# Nanobody design against a bacterial DUF469 family protein

Target, a DUF469 family protein (possibly a single domain of it): MKKRLRKKKHTGEYKEFGVSFAIKRNTKDKFDTFLDDFLEQAVEANNCYCGGGGKEEKFEGFIELGRLSSQPENALKRIIHWLGYRSDVEKYIFGEIVDAWYGPHDDIDL

Starting nanobody, numbered sequentially along the chain: DVQLQASGGGSVQAGGSLRLSCVASQNIFRNYVMGWYRQVPGSQRERVALILDGYTSYAGSVEGRFTISRDNAKNSIYLQMNNLKPEDSAVYYCRASGEESYWGQGTQVTVSS

Computed backbone of the complex, before any changes:
Amino acid sequence: MKKRLRKKKHTGEYKEFGVSFAIKRNTKDKFDTFLDDFLEQAVEANNCYCGGGGKEEKFEGFIELGRLSSQPENALKRIIHWLGYRSDVEKYIFGEIVDAWYGPHDDIDL
Amino acid sequence: DVQLQASGGGSVQAGGSLRLSCVASQNIFRNYVMGWYRQVPGSQRERVALILDGYTSYAGSVEGRFTISRDNAKNSIYLQMNNLKPEDSAVYYCRASGEESYWGQGTQVTVSS
């Protein structure tokens, strides 16, 4: 497969990685503040991007960890460490790192 | 189910050292953050130090004096506490958090002036 097509299809060296997650908070309060902090301090600070939804005690979704050159395992570990630091996080689960475009994108629950 | 056993507390003069140990009853699954917390009566439990693989963090009040470490072969984490101060006196708890949250029983640390 030629380089231009690999880049267009996100394969080979242009493959992108991601991970499903679910987070349980120990409080119903200040969900929007938690979300802003998580997106800014854990996700975007590690050059990742996140989609998902939640409210009150629960937040779940998928994090794009980037290409292999962005060291997705290291980025994930930094995000997890950030969650362990939060006093308002009770528990969390992360799935396997997968191909962000082609999956699999398994459901993941706490 | 994981059980955590903390030990190593005791009484020491200011400026002294102690080493806390926490042993898990089985291997902790991947992506669990382990750490030490402390509590004085009438206050909330406060974070002291956390570890995930090679990533560590410390409360500002203990940075440079305390060191968290992990020995995967022994399913254990440690807290080396140097240059202890009376304000470090507390019950110290170990924690493992991930898919579940596990707490050890406390171990008392008392630092005399």
């Amino acid at each position: 497969m030629k380089k231009r097509l690999r880049k267009k299809k996100h394969t080979g060296e242009y493959k992108e990685f991601g991970v499903s997650f679910a987070i349980k908070r120990n409080t119903k309060d200040k969900f929007d503040t938690f979300l802003d902090d998580f997106l800014e301090q854990a996700v975007e600070a590690n050059n990742c991007y996140c989609g998902g939804g939640g409210k009150e005690e629960k937040f779940e979704g998928f994090i794009e960890l980037g290409r292999l050159s962005s060291q997705p395992e290291n980025a994930l570990k930094r995000i997890i460490h950030w969650l362990g630091y939060r006093s308002d996080v009770e528990k969390y689960i992360f799935g396997e790192i997968v191909d962000a475009w082609y999956g699999p994108h398994d459901d993941i629950d706490l | 189910d994981v059980q955590l056993q903390a030990s190593g507390g005791g009484s020491v003069q200011a400026g002294g050292s102690l080493r806390l140990s926490c042993v898990a009853s089985q291997n902790i699954f991947r992506n669990y953050v382990m750490g030490w917390y402390r509590q004085v009566p009438g206050s909330q439990r406060e974070r002291v130090a956390l570890i995930l693989d090679g990533y560590t963090s410390y409360a500002g009040s203990v940075e440079g004096r305390f060191t968290i470490s992990r020995d995967n072969a022994k399913n254990s984490i440690y807290l080396q506490m140097n240059n202890l101060k009376p304000e470090d006196s507390a019950v110290y708890y170990c924690r493992a958090s991930g898919e579940e949250s596990y707490w050890g029983q406390g171990t008392q640390v008392t630092v005399s002036s």

All structures and binding outcomes here are computed predictions, not measurements.

1. Relative to the starting nanobody, Y32R+V33I+L52I+S57G is predicted to bind far worse, and the variant has no reliable placement on the target. In the parent sequence, V33 (CDR1) rests against target I80 and G84, L52 (CDR2) lies across target K77, I80 and H81, and S57 hydrogen-bonds to target H81. Binder Y32 only grazes target Y92. Reshaping two hydrophobic contacts while removing a hydroxyl may disrupt the fit to the target helix, but no single change can be blamed.

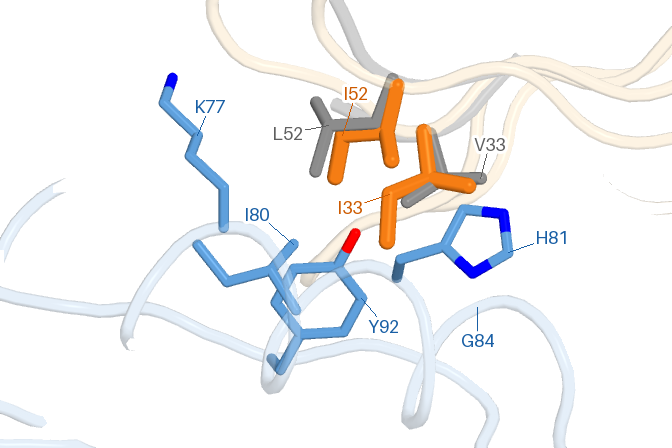
V33I and L52I, overlaid on the parent's pose near target K77, I80, H81 and G84, with old side chains gray, new ones orange and target residues blue. Here and below, any dashes link polar atoms that lie close in one sampled model; the discussion ignores those that don't recur across predictions.

2. S101N, compared with the parent sequence, is predicted to enhance affinity. Serine at this CDR3 position hardly reaches target E90, whereas asparagine hydrogen-bonds to its backbone. The longer side chain plausibly brings a donor within range. S101N is carried forward.

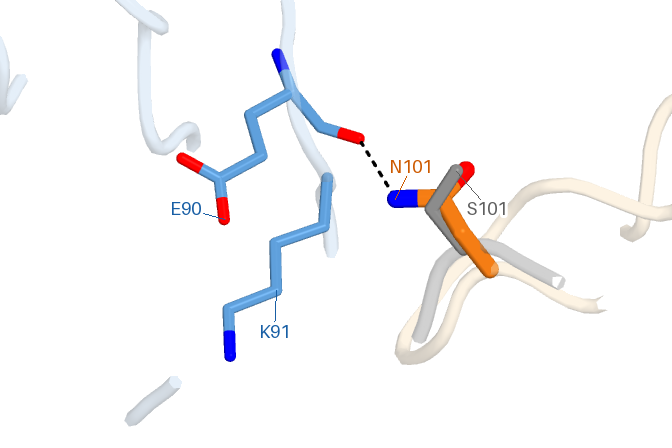
S101N beside target E90 and K91.

3. In the prediction, G54D+Y55L+E99S+N101D looks like neither a better nor a worse binder than the parent sequence. Binder position 54 makes no lasting target contact as either glycine or aspartate. L55 covers target K77, R78 and H81 as the tyrosine does, minus a hydrogen bond to R78. S99 keeps the backbone pairing with target Y92 and the contact with target I93, suggesting that the glutamate is dispensable. D101 gives up the bond to target E90, and binder N31 loses its backbone bond to target Y92, while binder E100 gains a salt bridge to target K91. These shifts may offset each other, and the parent stays.

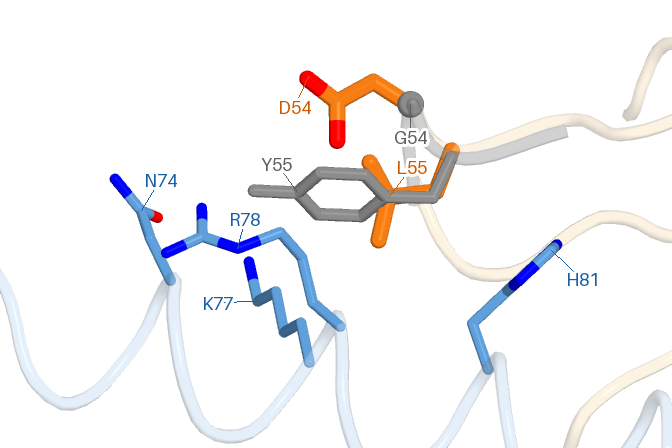
Y55L and G54D near target N74, K77, R78 and H81.

4. L52D is expected to make the nanobody a much looser binder than the parent sequence. The leucine covers target I80 and the neighboring K77 and H81, and with aspartate no dependable complex is predicted. Although a lysine is nearby, this spot appears to need nonpolar surface, and a short carboxylate would be costly to bury against I80.

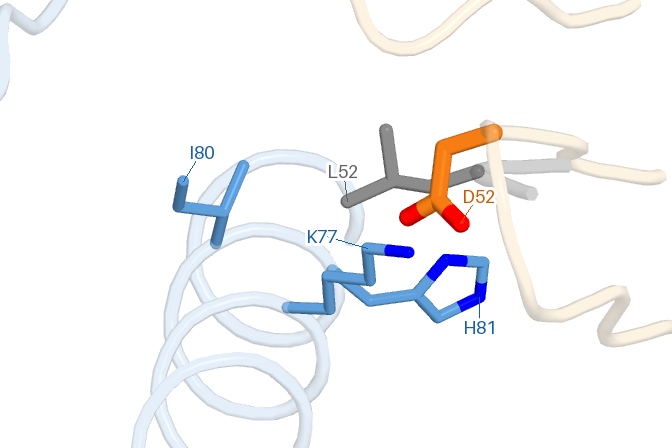
L52D with target K77, I80 and H81.

5. With S57D in place, the target is expected to be engaged far less well than by the parent sequence. The serine's hydrogen bond to target H81 disappears, and the aspartate lies against target Y85 instead. A charged group beside an aromatic ring is probably a poor exchange for a small, well-placed hydroxyl.

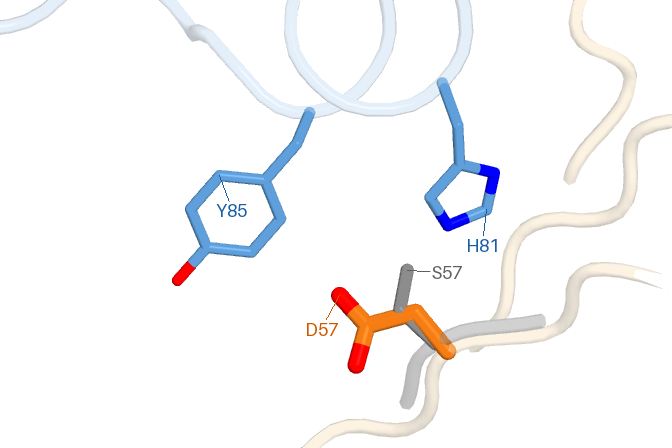
S57D with target H81 and Y85.

6. The computed binding of D53E+Y55F+S97P+E100A is judged much worse than the parent's, with no settled pose. In the parent, D53 forms a salt bridge with target K77, Y55 hydrogen-bonds to target R78, and S97 has a backbone-mediated hydrogen bond with target Y92. Binder E100 is only marginally in contact with target K91. Proline lacks a backbone NH and could distort CDR3, though the longer acid at 53 or the other changes may also contribute.

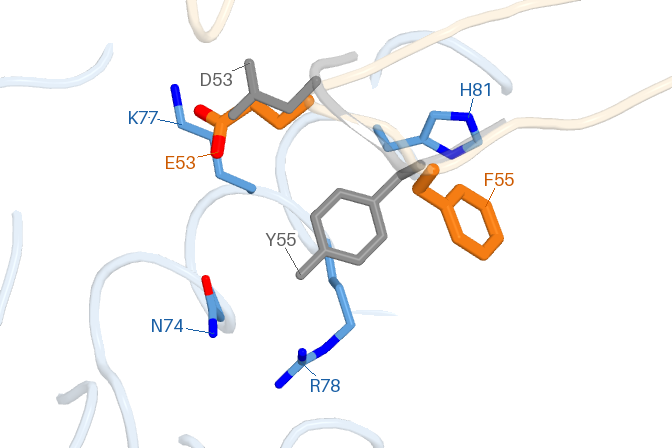
Y55F and D53E, overlaid on the parent's pose near target K77, R78 and H81.

7. Relative to the parent sequence, S97Q is predicted to bind better. Glutamine keeps the serine's hydrogen bond with target Y92, rests against that residue, and adds hydrogen bonds to the backbone of target V89 and E90. Its length and neutral amide seem well suited to the exposed backbone at the start of this target strand. S97Q joins S101N in the parent.

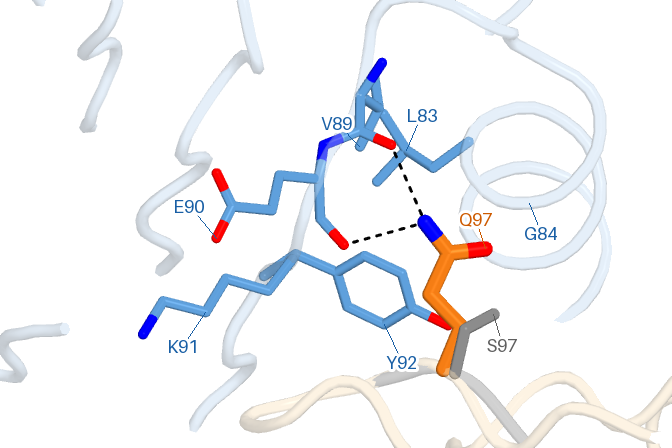
S97Q among target V89, E90, K91 and Y92.

8. Q97D, compared with the parent sequence, is predicted to reduce affinity sharply, leaving no trustworthy pose. Aspartate is shorter than glutamine and cannot donate side-chain hydrogen bonds to the backbone of target V89 and E90. Since the even smaller serine is tolerated here, the negative charge near backbone carbonyls and target E90 is the likelier problem.

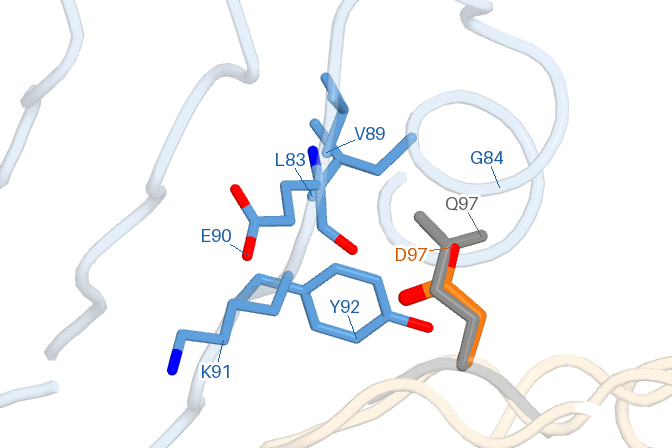
Q97D, overlaid on the parent's pose near target V89, E90, K91 and Y92.

9. In the prediction, the V33L+L50Y+R95D+Q97N variant looks like a far worse binder than the parent sequence, and its placement is uncertain. Larger side chains replace V33, which sits against target I80 and G84, and L50, which touches target Y85. The charge of binder R95 is reversed at the fringe of target V89 and E90, and the amide at 97 is shortened. Crowding and repulsion are both possible, but this variant cannot separate them.

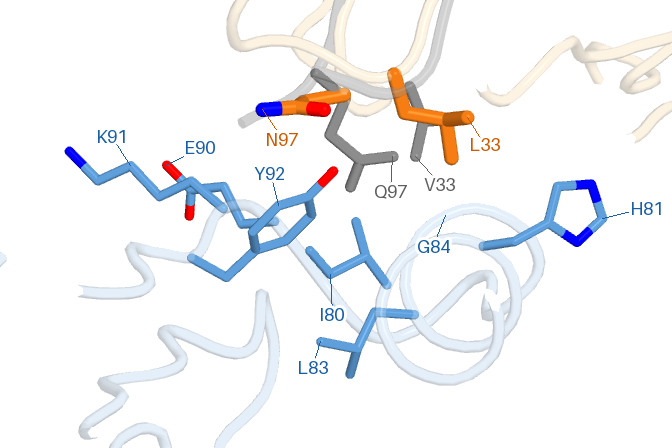
Q97N and V33L, overlaid on the parent's pose near target I80, G84, E90 and Y92.

10. L50Y alone is expected to make the nanobody a much looser binder than the parent sequence. Leucine fits against target Y85, while the tyrosine variant finds no convincing pose. The space at this end of the helix may be too tight for a ring. This change could by itself account for the result of variant 9.

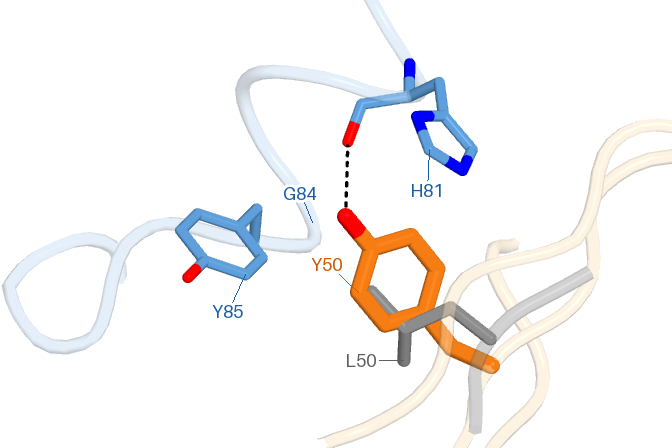
L50Y with target H81, G84 and Y85.

11. With N31E+L50N+T56S+G98I in place, predicted engagement is far worse than with the parent sequence, and no clear binding position emerges. In the parent, N31 hydrogen-bonds to target K77 and touches target I80, G98 pairs backbone to backbone with target Y92, and T56 just brushes target H81. The variant puts a charge near I80, a polar group where L50 meets target Y85, and a branched side chain in the backbone pairing. Any of these could be responsible.

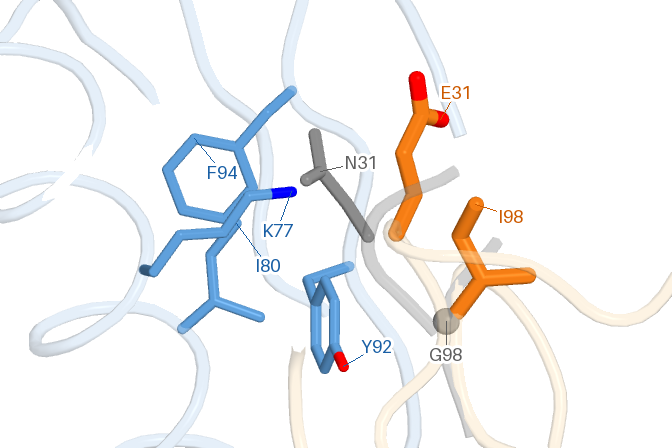
N31E and G98I, overlaid on the parent's pose near target K77, I80, Y92 and F94.

12. The computed binding of Q97N is judged worse than the parent's. Asparagine retains the hydrogen bonds with target E90 and Y92, but loses the one to V89 and the packing against Y92. Binder N101 also loses its bond to target E90. The amide chemistry is unchanged, so glutamine's extra methylene appears to supply useful reach.

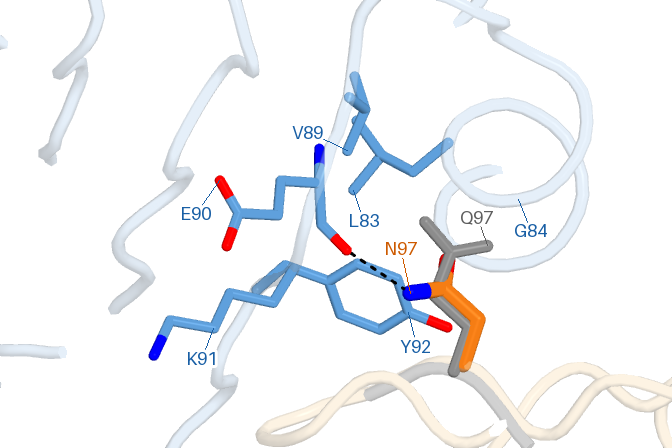
Q97N among target V89, E90, K91 and Y92.

13. Relative to the parent sequence, N31Y+Y32V+G54D+Y55I is predicted to bind better. Y31 trades the asparagine's hydrogen bond to target K77 for one to E73. It keeps the contacts with target I80 and Y92 and extends over E73, L76 and F94. Binder V32 remains peripheral, D54 has no stable partner, and I55 lies along target K77, R78 and H81, where the parent's tyrosine touches only the last two. Binder N101 loses its bond to target E90. An aromatic ring covering a hydrophobic patch is a plausible source of the gain, but N31Y is not tested alone. All four changes are carried forward.

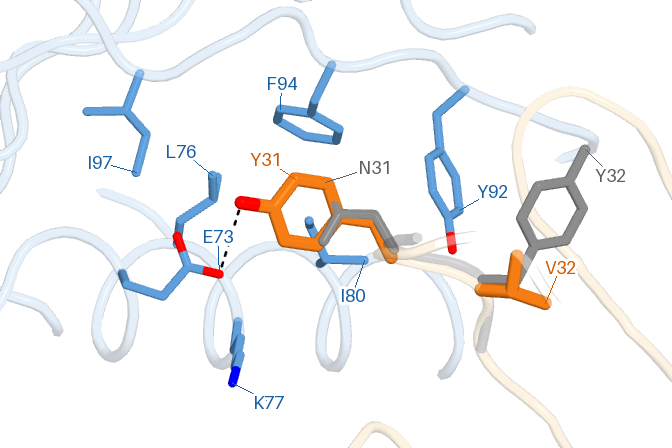
N31Y and Y32V near target E73, L76, I80, Y92 and F94.

14. G98A, compared with the parent sequence, is predicted to reduce affinity. Alanine preserves the backbone pairing with target Y92 and adds a contact with that residue, so the contacts do not explain the loss. The methyl group may crowd the pairing or restrict a conformation that glycine allows.

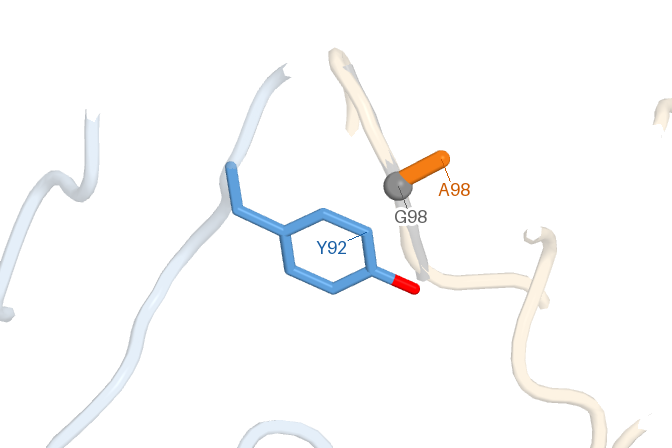
G98A beside target Y92.

15. In the prediction, T56L looks like neither a better nor a worse binder than the parent sequence. Both side chains only skim target H81, so the added hydrophobic bulk seems to find nothing to cover. The parent keeps T56.

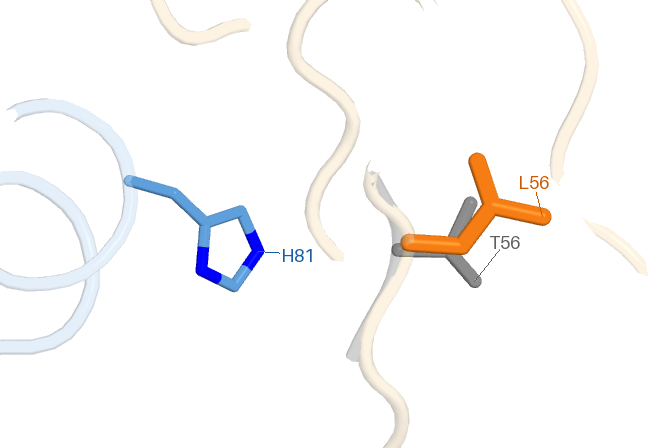
T56L beside target H81.

16. R30D+Y31L+L52I+I55L is expected to make the nanobody a far looser binder than the parent sequence, with no reliable pose. Binder R30 forms salt bridges with target E73 and E96, so an aspartate there would probably repel both. L31 lacks the ring and hydroxyl that the tyrosine uses at the target's L76, I80, F94 and E73, and the two CDR2 changes alter the shape presented to the helix. Their separate effects are unknown.

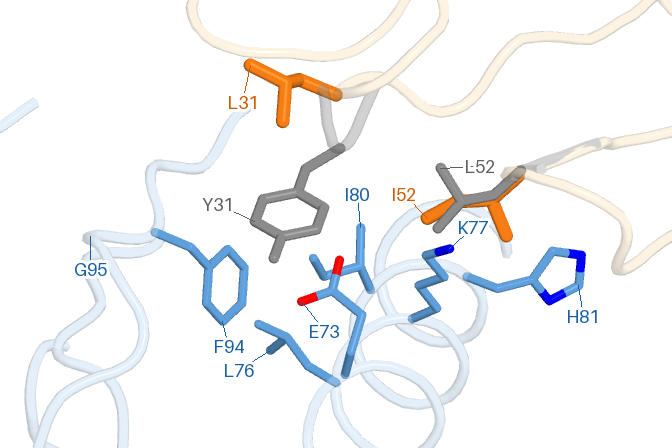
Y31L and L52I, overlaid on the parent's pose near target E73, L76, K77, I80, H81 and F94.

The best design overall is variant 13, which carries N31Y+Y32V+G54D+Y55I+S97Q+S101N. It is predicted to bind far better than the starting nanobody, with a confidently modelled interface.

Final sequence: DVQLQASGGGSVQAGGSLRLSCVASQNIFRYVVMGWYRQVPGSQRERVALILDDITSYAGSVEGRFTISRDNAKNSIYLQMNNLKPEDSAVYYCRAQGEENYWGQGTQVTVSS

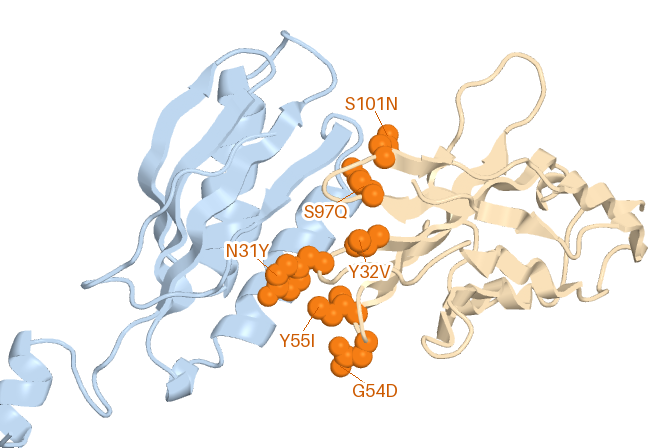
The final complex, with the target pale blue, the binder pale orange and side chains that differ from the start as orange spheres.

The predictions favor a binder that covers the target helix from E73 to Y85 and pairs with the neighboring strand around Y92. On the helix, they favor aliphatic side chains at binder positions 33, 50, 52 and 55, with 55 accepting several hydrophobic residues. Tyrosine at 31 suits the target's L76, I80 and F94 patch, although its benefit is seen only alongside other changes. The polar contacts retained around this core are binder R30 with target E73 and E96, D53 with target K77, S57 with target H81, and framework R47 with target Y85.

Along the strand, the predictions favor glutamine at binder 97 to reach the backbone of target V89 and E90, and glycine at 98, which joins residue 99 in backbone pairing with target Y92. Binder E100 adds a salt bridge to target K91. Asparagine at 101 helps when introduced, though its hydrogen bond does not persist, and positions 54 and 56 appear permissive. The changes to avoid, by these predictions, are aspartate at 52, 57 or 97 and tyrosine at 50, and, at a smaller cost, a shorter amide at 97 or even a methyl group at 98.